Nanobody mutations against an IDEAL domain-containing protein

The target was an IDEAL domain-containing protein: MARQKHDAATLEECLDFLAGKIVGNREKYQCLLPIYNRLEDELKAIQSDEQRFADIYRRSLRSKTAGAQGRAA

The starting nanobody, numbered sequentially along its chain: QVKLEESGGGLVQAGGSLRLSCAASGRTSSIIIMGWFRQTPGKERELVAAILLLNDEAHYADSVKGRFTISRDNAKSTVYLQMNSLKPEDTAVYYCAAIGPSATGFYWGPGTQVTVSS

Backbone model:
């Protein structure tokens, strides 16, 4: 069935919480490491997509600026 | 806020089976992980099983692998723990737990007693 979709801020808060628990009591919470790793992978995928789109946008502005600069004197 | 309520505990003979349920209500769309912990008197709660709601990935404590199965209802915020081949050392209060982005800790249910007699 459909997976829950979470934004990057949501994942970061959960990762911060899990990290604090694991560091604070490794014996008790080390078993949550596989879950932590899976959430971290999800966050990295979201951030990679965001970076890709930001790069595309920056290139679109350079194309527009290059056209404006190329006509003068 | 998330509210959790366990059910399905009771008395069972060694070798028997029980199925625990945990119903979540309130802001359940924020829950990322649900799971089960257990506690015996004088000891801290220990993780039994957890399920990542993103993809239904399950993780188990070594002491219960192959005997316990965590699952959830696709249409509800309800998580189950199927406990097979029960042993007297499985006797504990079982707590449902949930974690999501607005939590500064685990949300916990009130707990349900499981007693396994020899």
């Amino acid at each position: 069935m459909a997976r829950q979709k979470h934004d990057a801020a949501t994942l970061e808060e959960c990762l911060d919480f899990l990290a604090g628990k694991i560091v604070g009591n490794r014996e008790k919470y080390q078993c949550l490491l596989p879950i932590y790793n899976r959430l971290e992978d999800e966050l990295k995928a979201i951030q990679s997509d965001e970076q890709r789109f930001a790069d595309i946008y920056r290139r679109s502005l350079r194309s527009k600026t290059a056209g404006a600069q190329g006509r003068a004197a | 806020q998330v509210k959790l309520e366990e059910s399905g505990g009771g008395l069972v003979q060694a070798g028997g089976s029980l199925r625990l349920s945990c119903a979540a209500s309130g802001r359940t769309s924020s829950i990322i992980i649900m799971g089960w912990f257990r506690q015996t008197p004088g000891k801290e709660r220990e993780l039994v099983a957890a399920i990542l709601l993103l993809n239904d990935e399950a993780h188990y404590a070594d002491s219960v692998k192959g005997r316990f199965t965590i699952s959830r209802d696709n249409a509800k915020s309800t998580v189950y723990l199927q406990m097979n081949s029960l042993k007297p050392e499985d006797t504990a209060v079982y707590y449902c737990a949930a974690i999501g982005p607005s939590a500064t800790g685990f949300y916990w249910g009130p707990g349900t007693q499981v007693t396994v007699s020899s």

Every structure and every effect on binding here came from computation, with no experiment behind it.

1. As far as predicted binding went, valine in place of Ile31 in CDR1, with proline in place of Gly105 and tyrosine in place of Phe106 in CDR3, was detrimental. Neither the starting nanobody nor this mutant could be placed reliably on the target, so contacts offered no explanation.

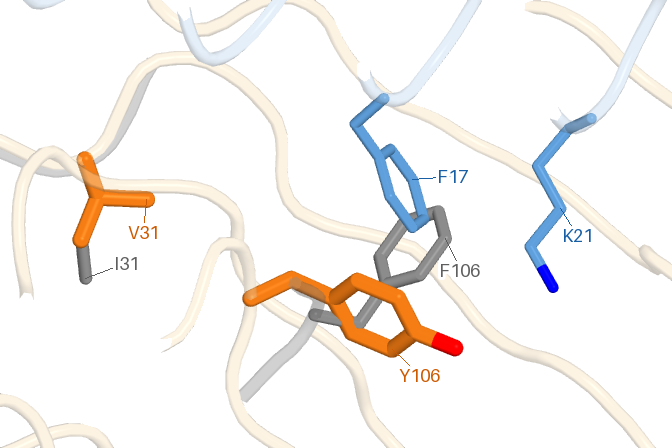
Tyr106 and Val31 are shown with target Phe17 and Lys21, the old binder laid onto the new pose, with old side chains gray, new ones orange and target residues blue. The close-ups each come from a single predicted structure, whose polar contacts are dashed; the text goes by what most predictions agree on, which may be fewer bonds.

2. With serine in place of Leu54 in CDR2, and phenylalanine in place of Ile99 and tryptophan in place of Phe106 in CDR3, the nanobody was predicted to bind worse. Its position remained uncertain, and the starting design stayed the running best.

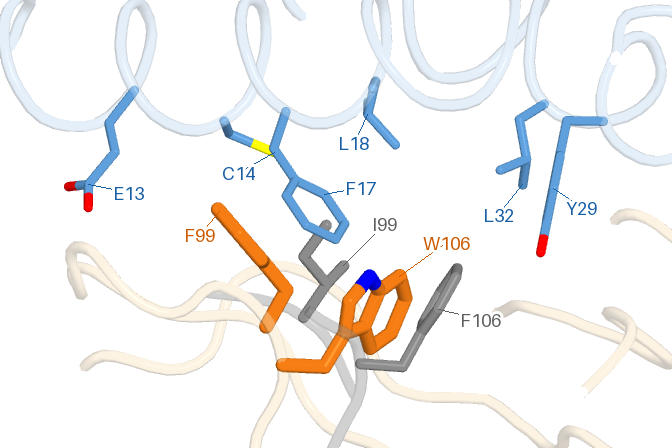
Phe99 and Trp106 are shown with target Cys14, Phe17, Tyr29 and Leu32.

3. Glutamate in place of Ser29, isoleucine in place of Leu54 and glycine in place of Ser102, one mutation per loop, seemed to leave predicted affinity about the same. Again there was no dependable binding mode, and nothing was kept.

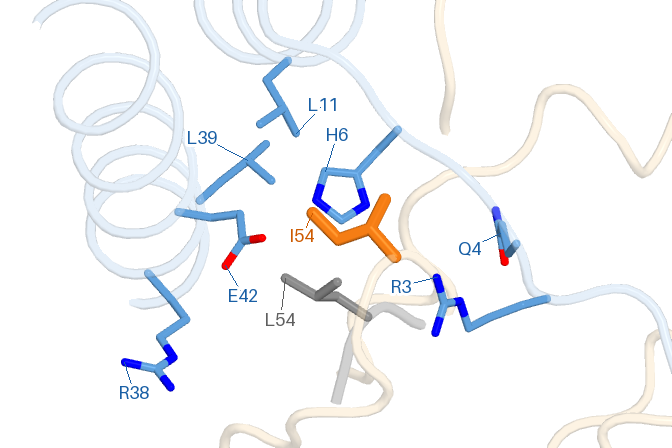
Isoleucine in place of Leu54 is shown with target Arg38, Leu39 and Glu42.

4. For modelled binding, phenylalanine in place of Ile99, aspartate in place of Gly105 and tryptophan in place of Phe106 were together beneficial. CDR3 now had definite contacts. Phe99 lay against target Cys14 and Phe17, Trp106 met target Phe17, Tyr29 and Leu32, and Asp105 formed a salt bridge with target Lys21. Large aromatic rings suit such a hydrophobic patch, but both had been in mutant 2, so Asp105 or the retained Leu54 probably mattered too. This became the running best.

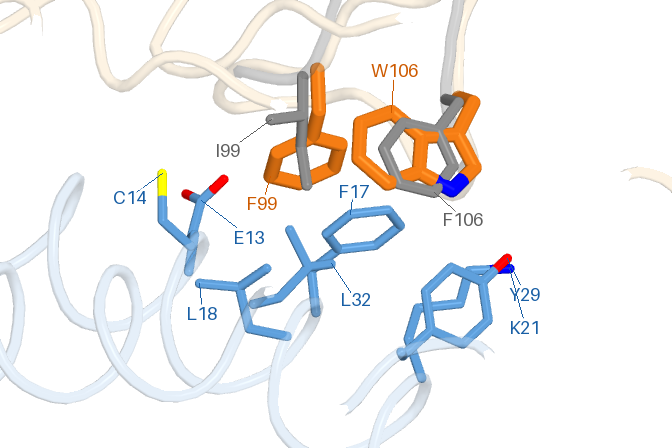
Trp106 and Phe99 are shown with target Cys14, Phe17, Lys21, Tyr29 and Leu32.

5. The mutant with leucine in place of Ile32 was computed to bind worse. Ile32, in CDR1, had rested against target His6 and Cys14, and with leucine the model lost its reliable placement. Side-chain shape apparently mattered in this setting, and isoleucine stayed.

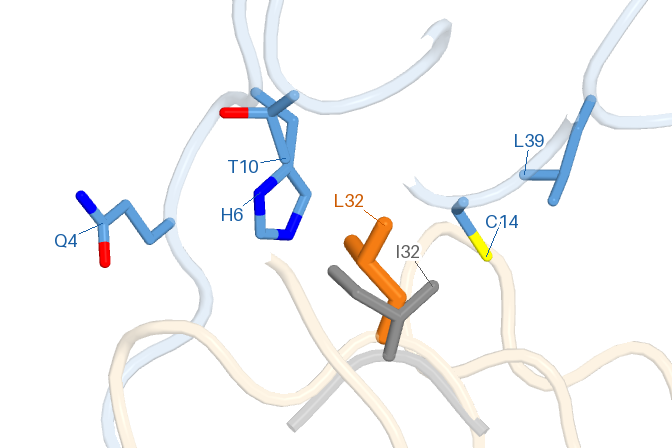
Leucine in place of Ile32 is shown with target His6, Thr10 and Cys14.

6. Glutamate in place of Ser30, aspartate in place of Leu52 and valine in place of Thr104 seemed to diminish predicted affinity. In CDR2, Leu52 had covered target Ile35, Arg38 and Leu39. Aspartate kept the first two and formed a salt bridge with Arg38, while the nanobody's Leu54 lost target Glu42. Glu30 only grazed target Gln4, and Val104, like the threonine, only grazed target Phe17. Despite gains elsewhere, including a salt bridge from framework Glu44 to target Lys28, the set was dropped.

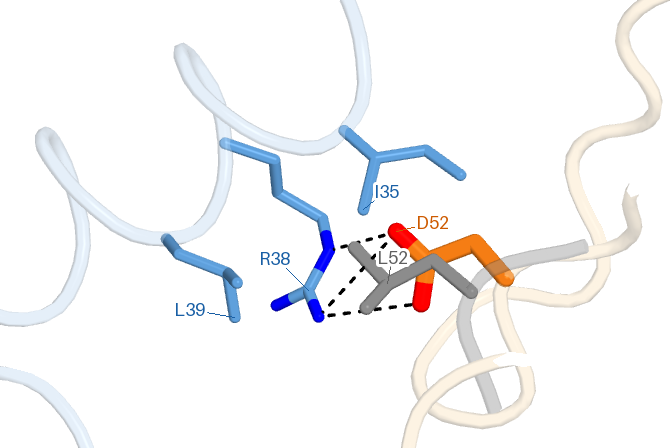
Aspartate in place of Leu52 is shown with target Ile35, Arg38 and Leu39.

7. In terms of expected binding, glutamate in place of Ser30, phenylalanine in place of Ile31 and aspartate in place of Leu52 were roughly neutral. Asp52 held only target Ile35, with no salt bridge, and Leu54 again lost target Glu42. Glu30 brushed target His6, while Phe31 gave up isoleucine's faint touch on target Gln4. Fewer contacts did not explain an even result, and mutant 4 remained the running best.

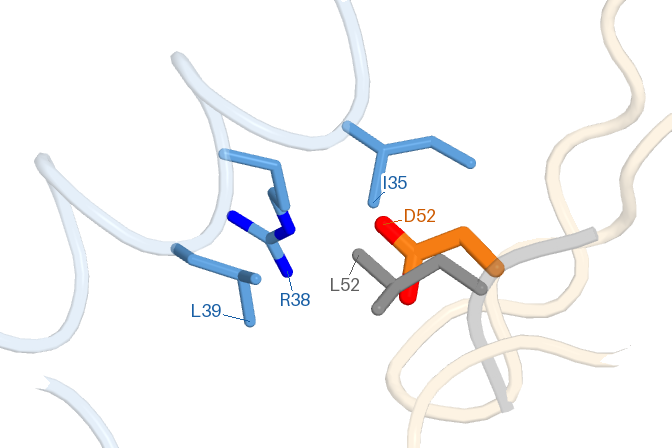
Aspartate in place of Leu52 is shown beside target Ile35, Arg38 and Leu39.

8. With phenylalanine in place of Ile31, aspartate in place of Leu52 and isoleucine in place of Leu53, the interface was predicted to bind better. Asp52 touched target Ile35 and paired with target Arg38, and the nanobody's Pro101 gained target His6 and Cys14, though Leu54 lost target Glu42. Neither Phe31 nor Ile53 made a lasting contact, so any contribution was probably indirect. Since mutant 6 had the same salt bridge, that alone could not explain the gain. All three mutations were carried forward.

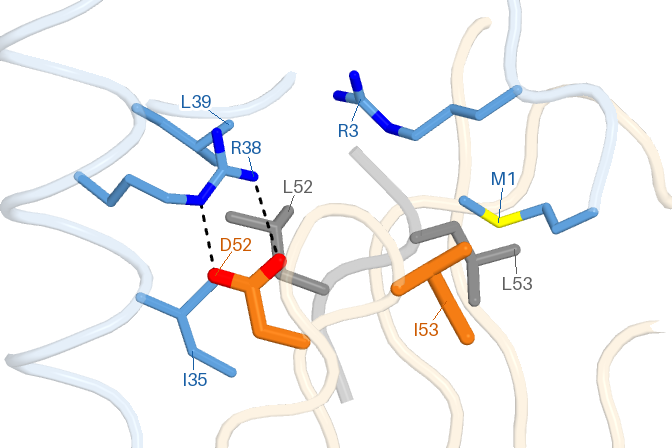
Asp52 and Ile53 are shown with target Arg3, Ile35, Arg38 and Leu39.

9. Glycine in place of Ser29, asparagine in place of Ser30 and proline in place of Phe31 appeared to weaken modelled affinity. The serines had lightly touched target Gln4 and His6, whereas none of the new residues held a contact, and Pro101 lost target Cys14. Glycine and proline may have reshaped CDR1. The mutant was set aside.

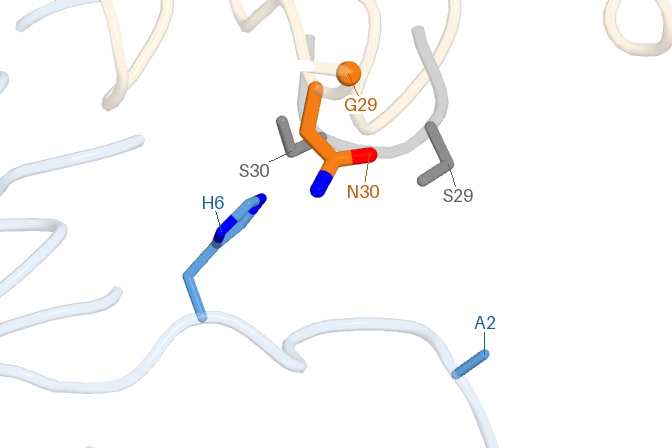
Asn30 and Gly29 are shown with target Ala2 and His6.

10. As far as computed binding went, glutamate in place of Ser30, leucine in place of Ile32 and valine in place of Thr104 were beneficial. Glu30 turned a glancing contact with target His6 into a backbone hydrogen bond. Leu32 kept isoleucine's contacts with target His6, Cys14 and Leu39 and added Arg3, while Val104 still only skimmed target Phe17. The nanobody's Ser29 gained a backbone-to-backbone hydrogen bond with target Gln4, Ile53 reached target Arg3, and Phe99 reached target Leu18. Each mutation had appeared in a losing mutant, so context evidently mattered. This became the running best.

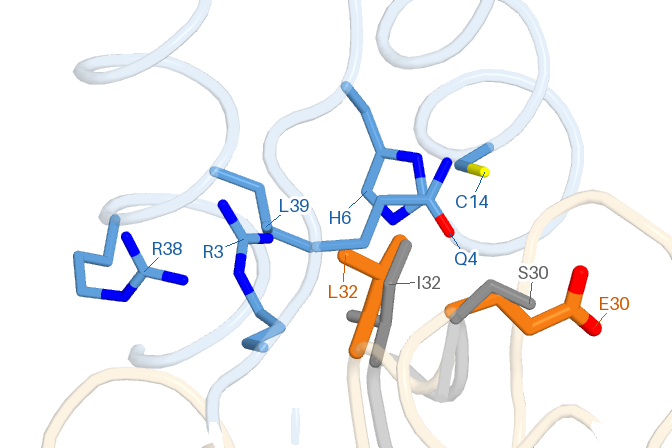
Leu32 and Glu30 are shown with target Arg3, Gln4, His6, Cys14 and Leu39.

11. The mutant with glycine in place of Asp56 was predicted to bind far worse. Neither residue held the target, yet CDR1 lost its hydrogen bonds to target Gln4 and His6 and its contact with target Arg3. New framework contacts with target Lys28 and Tyr29 did not compensate. Glycine may have loosened CDR2 and shifted the whole nanobody, and aspartate was retained.

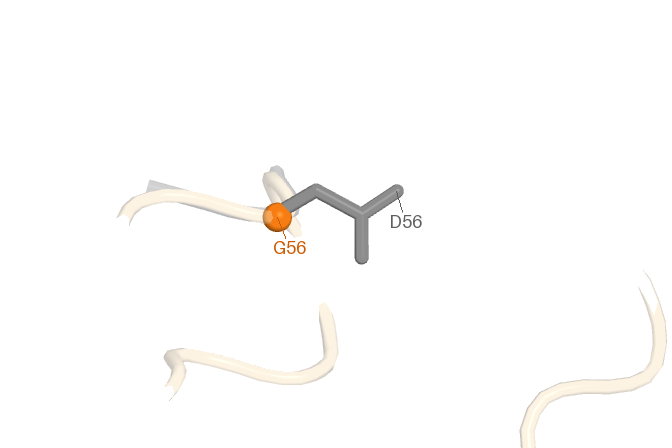
Glycine in place of Asp56 is shown, with no target residue close enough to draw.

12. Serine in place of Asp52 seemed to cut predicted affinity sharply. Aspartate had touched target Ile35 and paired with target Arg38, which uncharged serine could not do by a salt bridge, and the placement became unreliable. Leucine had served earlier, so this position probably needed either hydrophobic bulk or negative charge. Asp52 stayed.

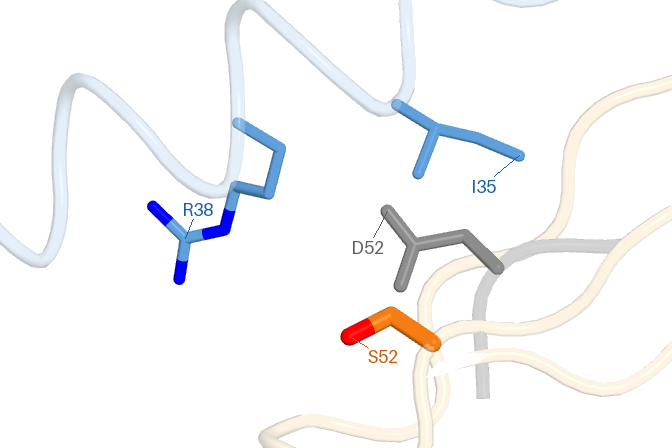
Serine in place of Asp52 is shown with target Ile35 and Arg38.

13. For modelled binding, histidine in place of Asn55 was highly detrimental. Asparagine had only brushed target Arg38, yet the mutant had no dependable binding mode. The larger ring may have disturbed CDR2, though so faint a contact explained little. Asn55 was kept.

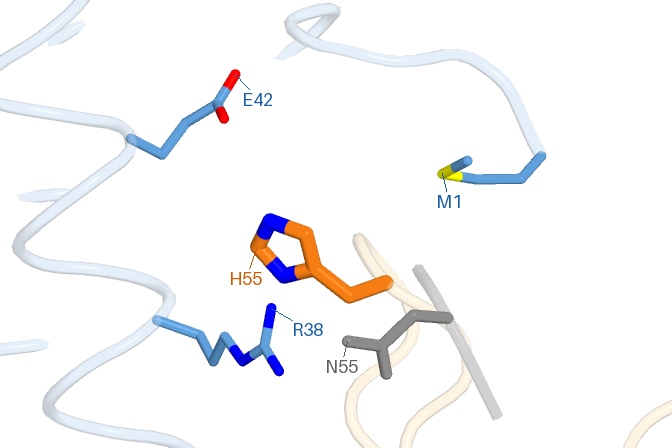
Histidine in place of Asn55 is shown with target Met1, Arg38 and Glu42.

14. With isoleucine in place of Glu30, alanine in place of Ile51 and phenylalanine in place of Pro101, the nanobody was expected to bind far worse. Glu30 had hydrogen-bonded to target His6, Ile51 had grazed target Ile35, and Pro101 had nestled against target His6, Thr10 and Cys14. The mutant could not be placed reliably and was dropped. Exchanging compact, rigid proline for a large ring was one plausible cause.

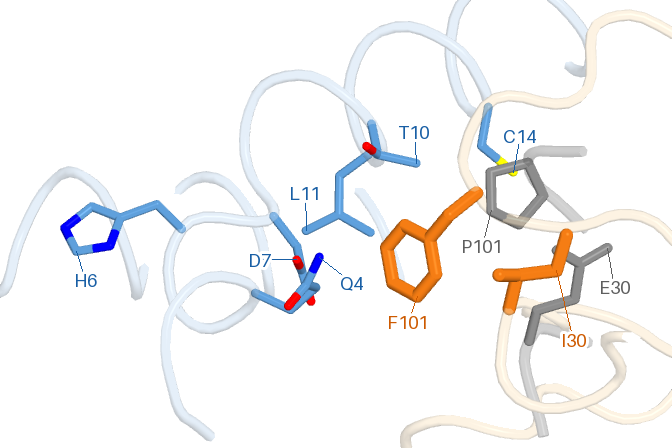
Phe101 and Ile30 are shown with target His6, Thr10 and Cys14.

15. Tyrosine in place of Phe31, glutamine in place of Ile53 and aspartate in place of Asn55 seemed to diminish computed affinity greatly. Ile53 had leaned on target Arg3, while Phe31 and Asn55 had skimmed target Arg3 and Arg38, respectively. All three replacements were more polar, but with the binding mode now uncertain, none could be singled out, and none was kept.

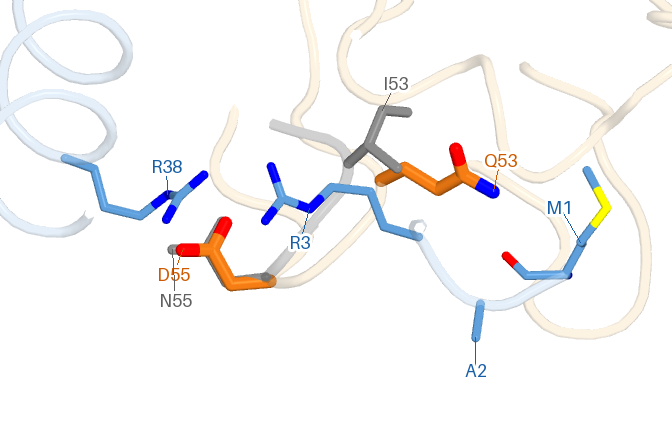
Asp55 and Gln53 are shown with target Arg3 and Arg38, the mutant laid onto the earlier design's pose.

16. As far as predicted binding went, tyrosine in place of Phe31, isoleucine in place of Leu32 and proline in place of Ile33 were strongly detrimental. Phe31 had been marginal, but Leu32 had touched target Arg3, His6, Cys14 and Leu39, and Ile33 had met target Leu18 and Ile35. No trustworthy placement survived, perhaps because proline distorted the backbone at this hydrophobic contact. The running best stood.

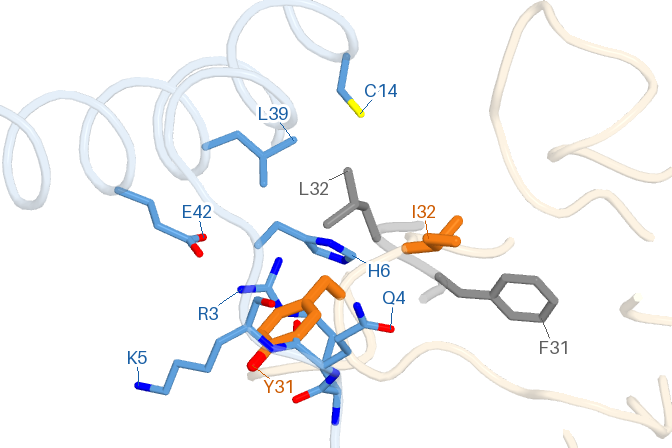
Tyr31 and Ile32 are shown with target Arg3, His6, Cys14 and Leu39, the mutant laid onto the earlier design's pose.

17. The mutant with serine in place of Glu30, isoleucine in place of Phe31 and tyrosine in place of Asp105 was modelled to bind far worse. The first two restored starting residues near target His6 and Arg3. The third removed an aspartate that had touched target Phe17 and paired with target Lys21. The placement became uncertain, blame could not be divided, and mutant 10 remained the running best.

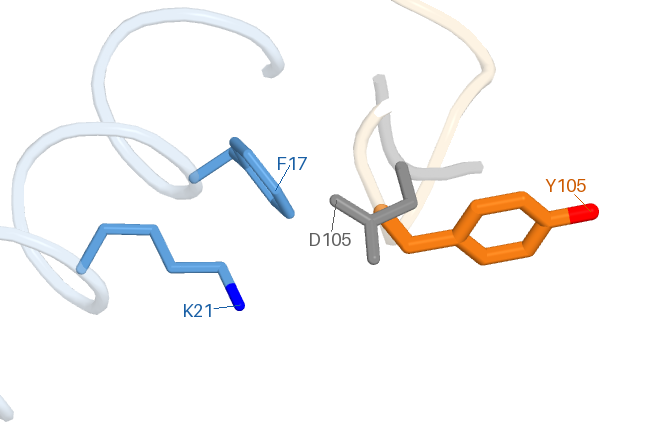
Tyrosine in place of Asp105 is shown with target Phe17 and Lys21.

18. Proline in place of Ala103 seemed to enhance predicted affinity. Neither residue held the target, but neighbouring Val104 now settled against target Glu13, Cys14 and Phe17, even as Asp105 lost its salt bridge with target Lys21. Proline restricts the backbone and probably held CDR3 in a shape that brought the valine closer. The mutation was kept.

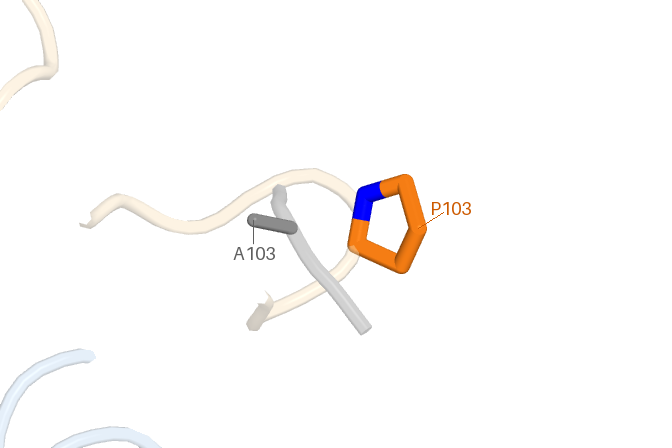
Proline in place of Ala103 is shown, the old binder laid onto the new pose, with no target residue close enough to draw.

Mutant 18 was the overall best, with a confidently modelled interface and far better predicted binding than the start: QVKLEESGGGLVQAGGSLRLSCAASGRTSEFLIMGWFRQTPGKERELVAAIDILNDEAHYADSVKGRFTISRDNAKSTVYLQMNSLKPEDTAVYYCAAFGPSPVDWYWGPGTQVTVSS

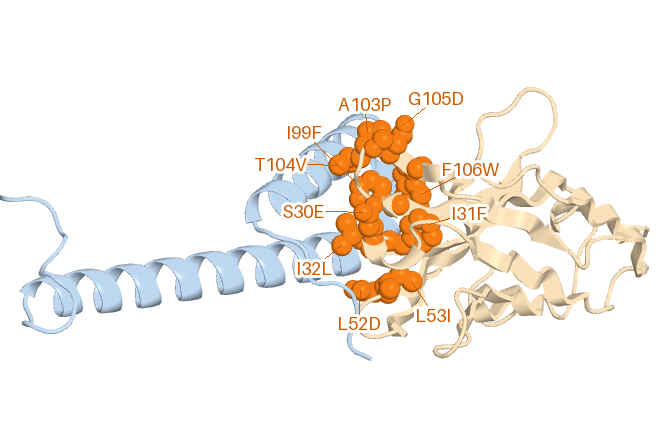
The final complex is shown with the target pale blue, the nanobody pale orange and side chains that differ from the start as orange spheres.

The predictions favored hydrophobic cover for the target's helical face. Aromatic Phe99 and Trp106, with Val104, surrounded target Phe17, while aliphatic Leu32 and Ile33 covered target Cys14, Leu18, Ile35 and Leu39. Compact Pro101 met target His6 and Thr10, and framework Phe37 and Leu47 extended the surface to target Tyr29, Cys31 and Leu32. Around this core, the models favored acidic Asp52 and Glu44 opposite target Arg38 and Lys28, and hydrogen bonds from Ser29 and Glu30 to target Gln4 and His6. The salt bridge to target Lys21 appeared dispensable.

The predictions also favored preserving loop shape, with proline at nanobody position 103, asparagine at 55 and aspartate at 56, although these hardly touched the target. The clearest things to avoid in the nanobody were serine at 52, histidine at 55 and glycine at 56. Proline at 33 and a large ring at 101 were also suspect, but had been tried only alongside other mutations.